# A nanobody against an actinomycete cyclase

The starting design is a 117-residue nanobody that sits against a helical face of a cyclase from Actinomycetes. Its three binding loops, CDR1, CDR2 and CDR3, meet the helices, while its framework reaches a neighbouring target loop. Every structure and effect here comes from a predictive model rather than an experiment, so real binding may differ.

Target sequence: MPTLYIEHPVTDFATWKTAFDRFAGARADAGVRRHRVRRPVDDPAYVVVDLDFDDVAGAERFLGFLKSTVWGSPENAPALAGAPRTRILETAEDHQGSEPSTST

Starting nanobody: QVQLQESGGGLVQPGGSLRLSCAASGSTIIKRWAGWYRQAPGKQREPVAISFSSGSALYAEPVKGRFTISRDNAQNKVYLQMNSLKPEDTAVYYCWLFTFREGEESWGQGTQVTVSS

Computed backbone of the complex, before any changes:
Amino acid sequence: MPTLYIEHPVTDFATWKTAFDRFAGARADAGVRRHRVRRPVDDPAYVVVDLDFDDVAGAERFLGFLKSTVWGSPENAPALAGAPRTRILETAEDHQGSEPSTST
Amino acid sequence: QVQLQESGGGLVQPGGSLRLSCAASGSTIIKRWAGWYRQAPGKQREPVAISFSSGSALYAEPVKGRFTISRDNAQNKVYLQMNSLKPEDTAVYYCWLFTFREGEESWGQGTQVTVSS
């Protein structure tokens, strides 16, 4: 399952998150299976976003939409404070550690 | 195969209003992006408004506050209400349907909107 990885500075997180939430319908239509929004612990004016897709072609199409329609528009990206950095990633390993038993 | 039929174009004075309609057949607009693009003479076709399946919408900067996209899922139709029209809105307006997961586009034949000054 490929992931569209996005990171960029923001003017403030709350303004960014409000705009991000407006696109929930667009993400659902695009087949985003799950998303994760993260912030650097040492930079509150920065966001890191993972969007999981069924295939690379879907991730590429959504990235094109973001570049052409969202990030170039102050109304659609009101908190954008610098050029986004992006990658489309495939999963090489996905491992969950074992949890200790609680029944001892 | 999806077929798209636009209507409602015409000649209007600056400050006037028009409502464009797009009837879709051959497939539902549900779960699809539906929208309107326009092309002025000698220019590239550009997006005007996009409606997501949730009903939320995204507008090009020059039309924000003046144009409203809507959809009627039951009748399989998409509308563009155009208010406060300006001469720079003169273009052929195309209905557009996009199945994002498949990467498939469908286009109408276009309807002419002319705003005379």

Numbering runs sequentially along each chain, without an antibody scheme. The nanobody's Trp33, Phe52 and Leu58 cover a hydrophobic patch formed by the target's Phe23, Ala26 and Phe65, with Phe100 alongside. Trp33 and Ser53 hydrogen bond to target Asp29, and framework Lys64 forms a salt bridge with target Glu75.

Each mutant is made from, and compared with, the best design so far, called the template. Mutations are always in the nanobody.

## The hydrophobic patch and its rim

The first mutation is leucine 58 to asparagine, in CDR2, where the leucine rests against the target's Phe23, Phe65 and Thr69. It is predicted to impair binding severely. The model cannot place the mutant reliably, perhaps because in this arrangement a polar amide is a poor cover for two aromatic rings.

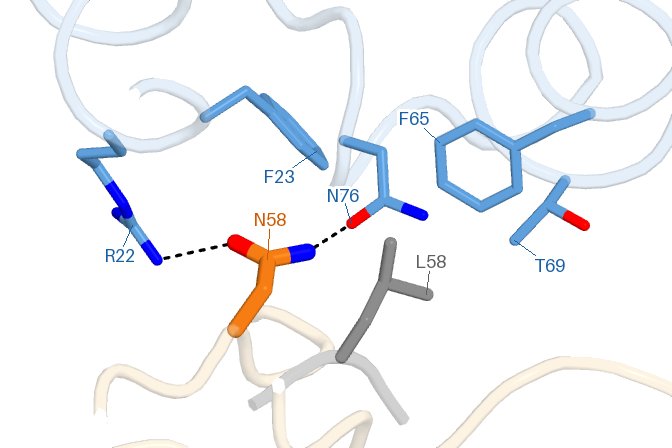
Leucine 58 to asparagine, with the old side chain in gray, the new one in orange, and target Arg22, Phe23, Phe65, Thr69 and Asn76 in blue. These views use one predicted model apiece and draw its polar contacts as dashes; the text goes by what most predictions agree on, which may be fewer bonds.

The next mutant combines tryptophan 33 to isoleucine, alanine 57 to threonine, arginine 101 to methionine and glycine 103 to glutamate. Trp33 contacts the target's Ala26, Asp29 and Phe65, Arg101 meets target Gly31 and Arg61, Gly103 grazes that arginine, and Ala57 has no lasting partner. Predicted binding falls sharply, and the docking becomes uncertain. Losing the tryptophan's broad ring and hydrogen bond donor is a plausible cause, though the mutations cannot be separated.

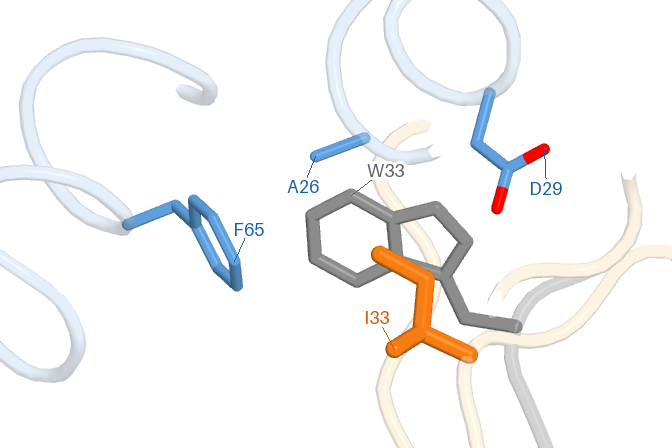
Tryptophan 33 to isoleucine, beside target Ala26, Asp29 and Phe65.

Isoleucine 50 to tyrosine enlarges a CDR2 residue that makes no consistent contact with the target. This is predicted to impair binding. No dependable complex emerges, so the contacts offer no explanation, although the ring may not fit among its present neighbours.

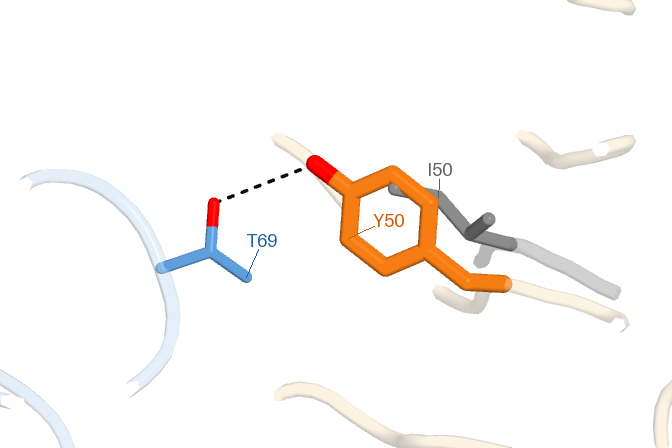
Isoleucine 50 to tyrosine, near target Thr69.

Phenylalanine 100 to leucine alters a CDR3 residue that lies against the target's Ala30, Gly58, Arg61 and Phe62, its backbone hydrogen bonded to that arginine. A large loss of binding is predicted, with no settled placement. Leucine is hydrophobic too, but may fill less of the space this template leaves for the ring.

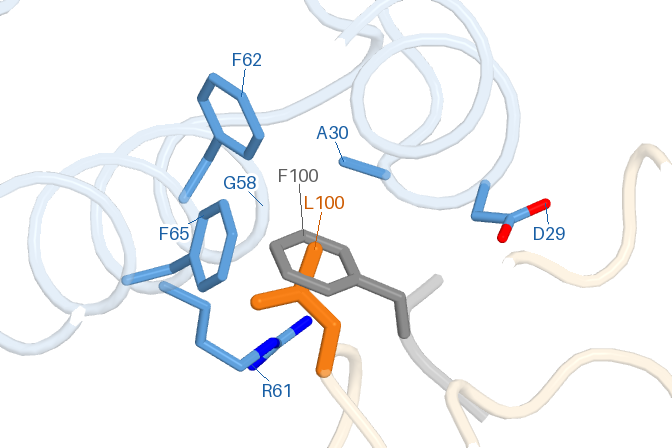
Phenylalanine 100 to leucine, among target Asp29, Ala30, Gly58, Arg61, Phe62 and Phe65.

## Around target Asp29 and Arg61

Serine 54 to asparagine comes paired with arginine 101 to glutamine. The serine only brushes target Gly25, while the arginine touches target Gly31 and bonds through its backbone to target Arg61. The pair is predicted to improve binding, and both mutations enter the template. Asn54 now sits against Gly25, Gln101 has only a glancing contact with Arg61, and the nanobody's Trp33 loses its hydrogen bond to Asp29. The gain could come from the closer fit at Gly25, from removing a positive charge near Arg61, or both.

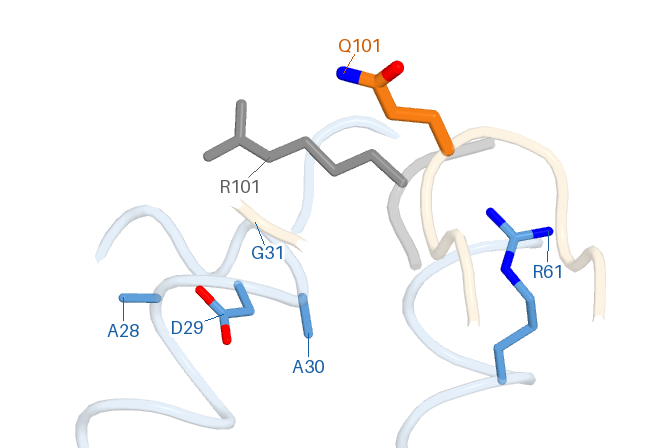
Arginine 101 to glutamine, with target Ala28, Asp29, Ala30, Gly31 and Arg61.

On this template, lysine 31 to histidine, leucine 58 to asparagine, phenylalanine 98 to glutamate and glutamate 102 to tyrosine are made together. Leu58 now contacts the target's Phe23, Thr69 and Asn76, and Phe98 leans on target Arg61. Lys31 and Glu102 skim target Asp29 and Arg61, respectively. The set is predicted to impair binding greatly, leaving the nanobody's position unresolved. Turning two hydrophobic contact residues polar may be responsible.

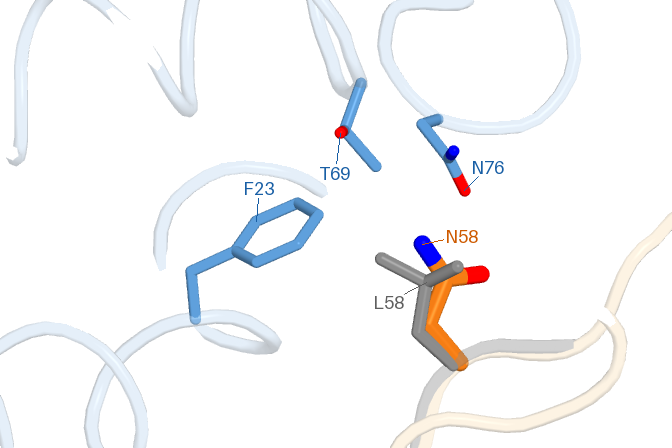
Leucine 58 to asparagine, overlaid on the template's pose, with target Phe23, Thr69 and Asn76.

Another mutant carries phenylalanine 52 to leucine, asparagine 54 to threonine, leucine 58 to alanine and phenylalanine 100 to glutamine. Between them, the old residues cover the target's Phe23, Gly25, Ala26 and Ala30, along with Arg61, Phe62, Thr69 and Asn76. Binding is expected to be much weaker, and the model finds no convincing fit. The combination probably strips away too much nonpolar surface.

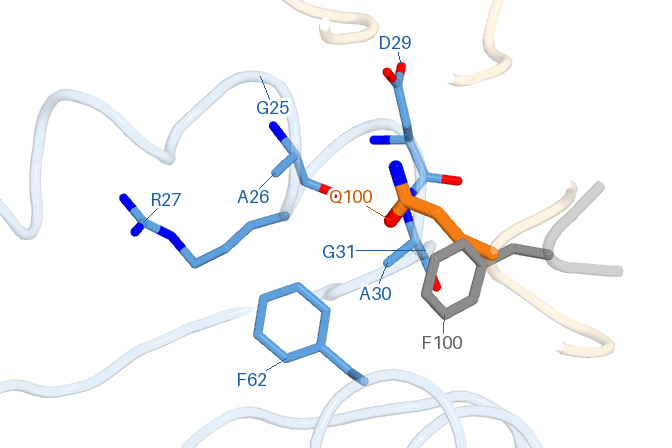
Phenylalanine 100 to glutamine, overlaid on the template's pose, with target Gly25, Ala26, Arg27, Asp29, Ala30, Gly31 and Phe62.

Arginine 32 to leucine is then combined with phenylalanine 100 to leucine. The arginine, in CDR1, lightly touches target Asp29, and the phenylalanine contacts the target's Ala30, Arg61 and Phe62. Together they are predicted to impair binding severely. With no trustworthy complex to inspect, one can only suggest that a positive charge near the aspartate is missed, on top of the smaller side chain at 100.

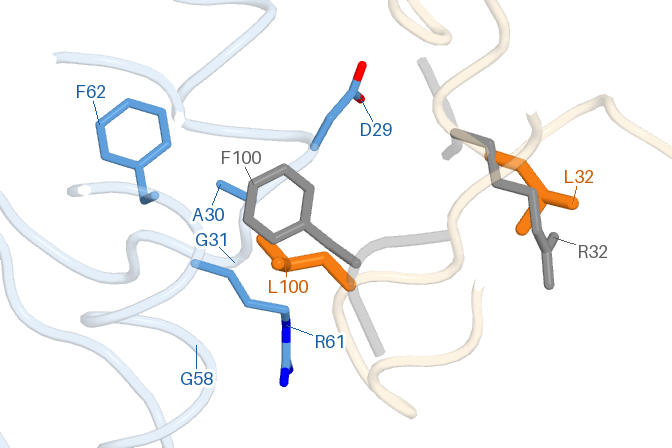
Phenylalanine 100 to leucine and arginine 32 to leucine, with target Asp29, Ala30, Gly31, Gly58, Arg61 and Phe62.

Serine 53 to lysine replaces a residue that hydrogen bonds to target Asp29 through both side chain and backbone. The prediction is a steep drop in binding, with the nanobody poorly placed. Lysine complements aspartate in charge, but is probably too long to reproduce the close approach of a small hydroxyl.

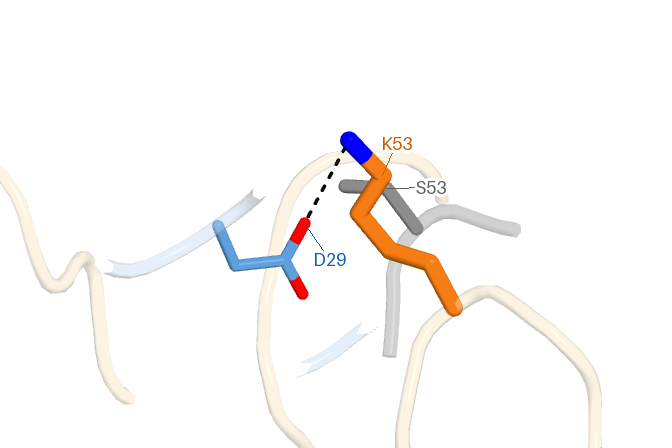
Serine 53 to lysine, next to target Asp29.

Phenylalanine 100 to leucine is now tried alone on this template, where the ring meets the target's Ala30, Arg61 and Phe62. It is predicted to impair binding, though less drastically than when paired with the mutation at 32. Leucine keeps those partners and the backbone hydrogen bond, and the nanobody's Gln101 gains contact with target Ala30 and Gly31. The contacts alone do not account for the loss, which may reflect looser packing.

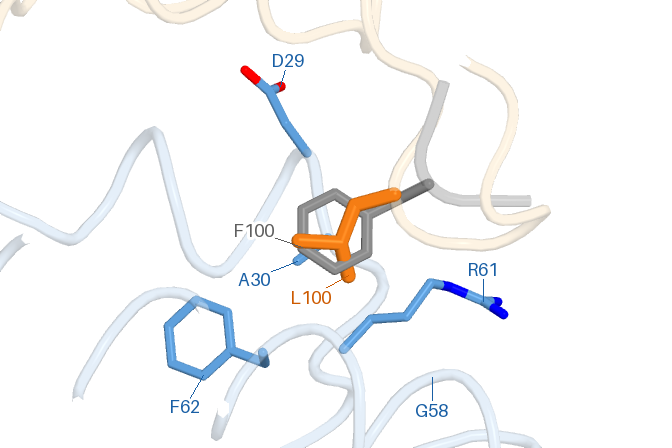
Phenylalanine 100 to leucine, with target Asp29, Ala30, Gly58, Arg61 and Phe62.

Glycine 103 to valine adds a branched side chain where CDR3 just reaches target Arg61. Modelled binding suffers badly, and no clear docking remains. Glycine can adopt backbone angles that valine cannot, so the loop's shape may be what is disturbed.

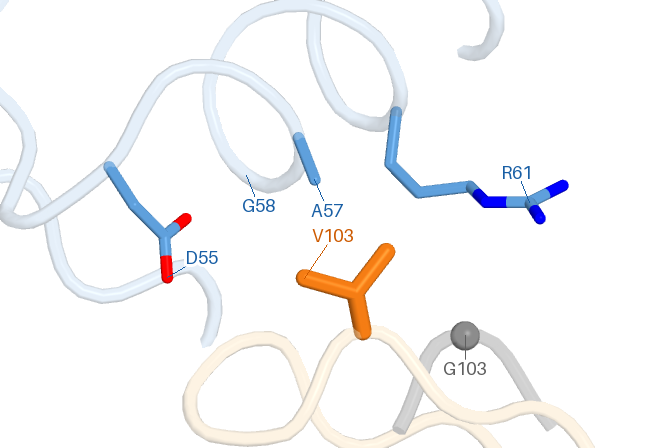
Glycine 103 to valine, near target Asp55, Ala57, Gly58 and Arg61.

Serine 53 to lysine and glycine 103 to valine are next made together, changing both the hydrogen bonding partner of target Asp29 and the loop beside target Arg61. This is also predicted to impair binding greatly. The placement is again uncertain, and neither mutation appears to compensate for the other.

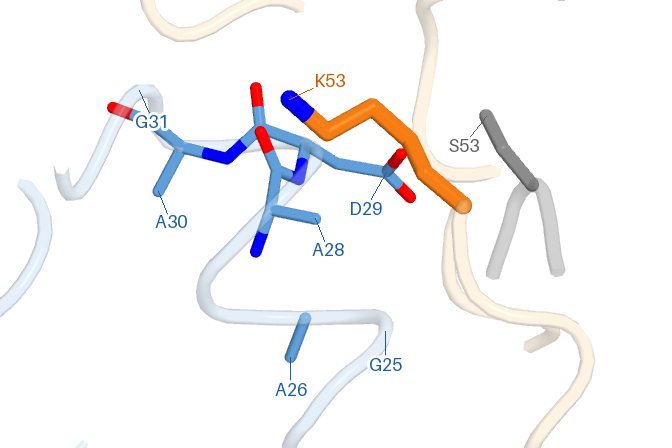
Serine 53 to lysine, overlaid on the template's pose, with target Gly25, Ala26, Ala28, Asp29, Ala30 and Gly31.

## CDR2, from target Arg22 to Asn76

The following mutant joins isoleucine 50 to tyrosine, alanine 57 to threonine, phenylalanine 100 to leucine and glutamate 104 to threonine. Of the old residues, only Phe100 holds steady contacts, with the target's Ala30, Arg61 and Phe62. The combination is predicted to improve binding greatly, and all four mutations pass into the template.

The nanobody shifts on the target. Tyr50 lies against target Thr69 and hydrogen bonds to target Asn76, Leu100 keeps contact with Ala30 and Arg61, and neither new threonine engages the target consistently. The nanobody's Trp33 regains its bond to Asp29, and its Glu61 no longer sits close to the like charge of target Glu75. Tyr50 and Leu100 each lowered predicted binding alone, so they may suit only this shifted arrangement, but no single mutation can take the credit.

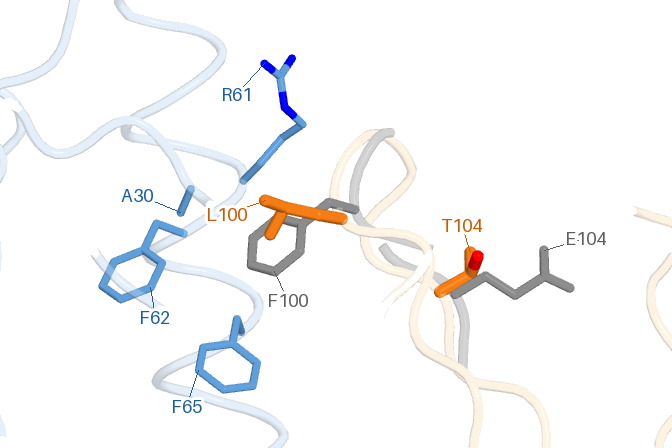
Phenylalanine 100 to leucine and glutamate 104 to threonine, with the parent nanobody overlaid on the mutant's pose, near target Ala30, Arg61, Phe62 and Phe65.

Tyrosine 50 to isoleucine is then paired with asparagine 54 to threonine. The tyrosine contacts target Thr69 and Asn76, while the asparagine now hydrogen bonds to the backbone of target Gly25 and, through its own backbone, to Asp29. Predicted binding is far weaker, without a reliable structure. Isoleucine has no hydroxyl for Asn76, and threonine may be too short to reach Gly25.

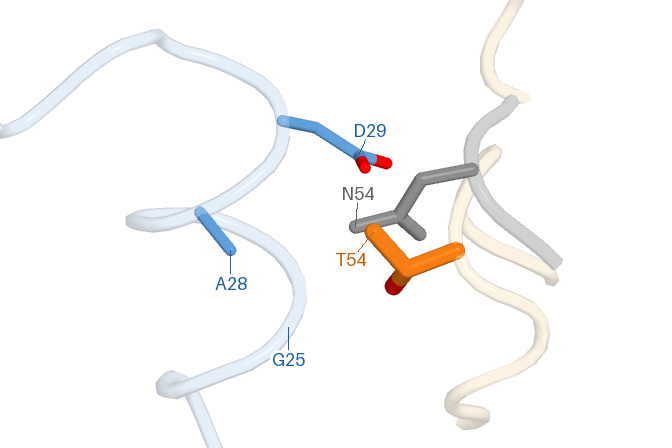
Asparagine 54 to threonine, with target Gly25, Ala28 and Asp29.

Tyrosine 50 to isoleucine returns alongside leucine 58 to methionine, glutamine 101 to glutamate and glutamate 105 to glutamine. Besides the tyrosine's contacts, this involves Leu58 on target Arg22 and Phe23, Gln101 on target Arg61, and Glu105 at the fringe of target Ser68 and Thr69. These changes are predicted to impair binding. Ile50 only grazes Phe23, Met58 keeps just Arg22, Glu101 hardly meets Arg61, and Gln105 stays peripheral. The nanobody's Tyr37 picks up a bond to Asn76, but its Trp33 loses Ala30 and Phe62, suggesting a poorer fit over the hydrophobic patch.

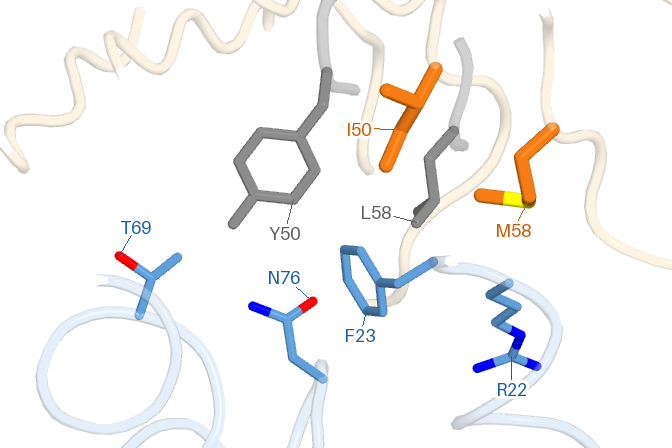
Leucine 58 to methionine and tyrosine 50 to isoleucine, with target Arg22, Phe23, Thr69 and Asn76.

Next come tyrosine 50 to phenylalanine, serine 53 to glutamine, asparagine 54 to glutamate and leucine 100 to asparagine. The first three old residues hydrogen bond to the target's Asn76, Asp29 and Gly25, and the leucine contacts target Ala30 and Arg61. A large loss of binding is predicted, and the complex is ill-defined. Likely contributors include the missing tyrosine hydroxyl and a new negative charge beside Asp29.

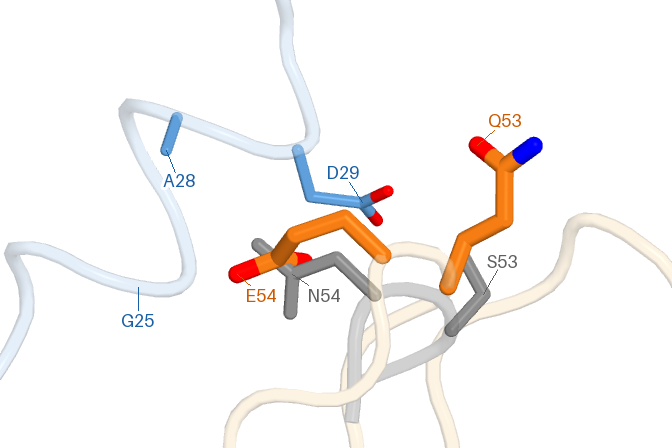
Asparagine 54 to glutamate and serine 53 to glutamine, with target Gly25, Ala28 and Asp29.

Leucine 58 to asparagine is tried on this template, where the leucine touches target Arg22 and Phe23. Here it is predicted to improve binding, and the mutation is kept. Asn58 retains both contacts and hydrogen bonds to the side chain and backbone of Arg22, while the nanobody's Tyr50 trades target Thr69 for Phe23. The same mutation was very costly at the start. The shift has probably brought position 58 to a polar edge, where an amide finds partners.

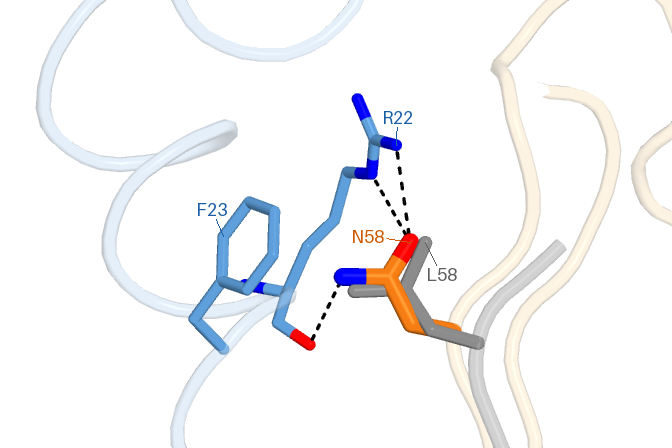
Leucine 58 to asparagine, with target Arg22 and Phe23.

## The whole interface

This last mutant is the best design overall, with a confidently modelled interface and far better predicted binding than the start. It carries Tyr50, Asn54, Thr57, Asn58, Leu100, Gln101 and Thr104.

Final nanobody: QVQLQESGGGLVQPGGSLRLSCAASGSTIIKRWAGWYRQAPGKQREPVAYSFSNGSTNYAEPVKGRFTISRDNAQNKVYLQMNSLKPEDTAVYYCWLFTLQEGTESWGQGTQVTVSS

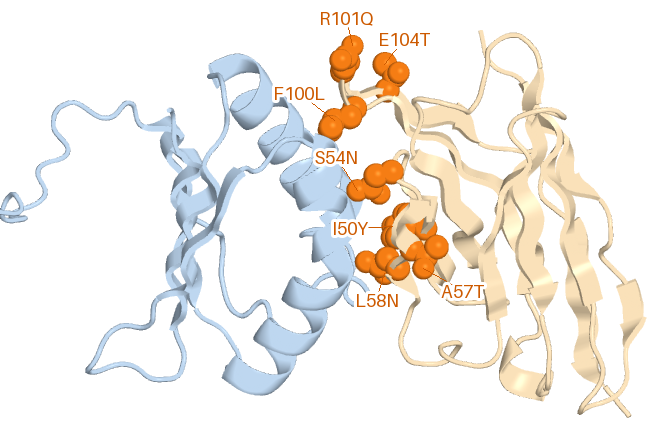
The final complex, with the target in pale blue, the nanobody in pale orange and side chains that differ from the start as orange spheres.

The predictions favor a hydrophobic centre ringed by short polar side chains. The nanobody's Trp33 covers target Ala26, Ala30, Phe62 and Phe65, flanked by its Phe52, Phe98 and a nonpolar residue at 100. Target Asp29 takes hydrogen bonds from Trp33, Ser53 and the backbone of Asn54, whose amide reaches target Gly25. In the final arrangement, tyrosine at 50 suits target Phe23 and Asn76, and asparagine at 58 suits target Arg22.

The predictions argue against lysine at 53 and valine at 103 and, on evidence from combined mutations only, against shrinking Trp33, replacing Asn54 or making position 100 polar. The preferred side chains at 50, 58 and 100 appear to depend on how the nanobody sits, so they are best chosen together.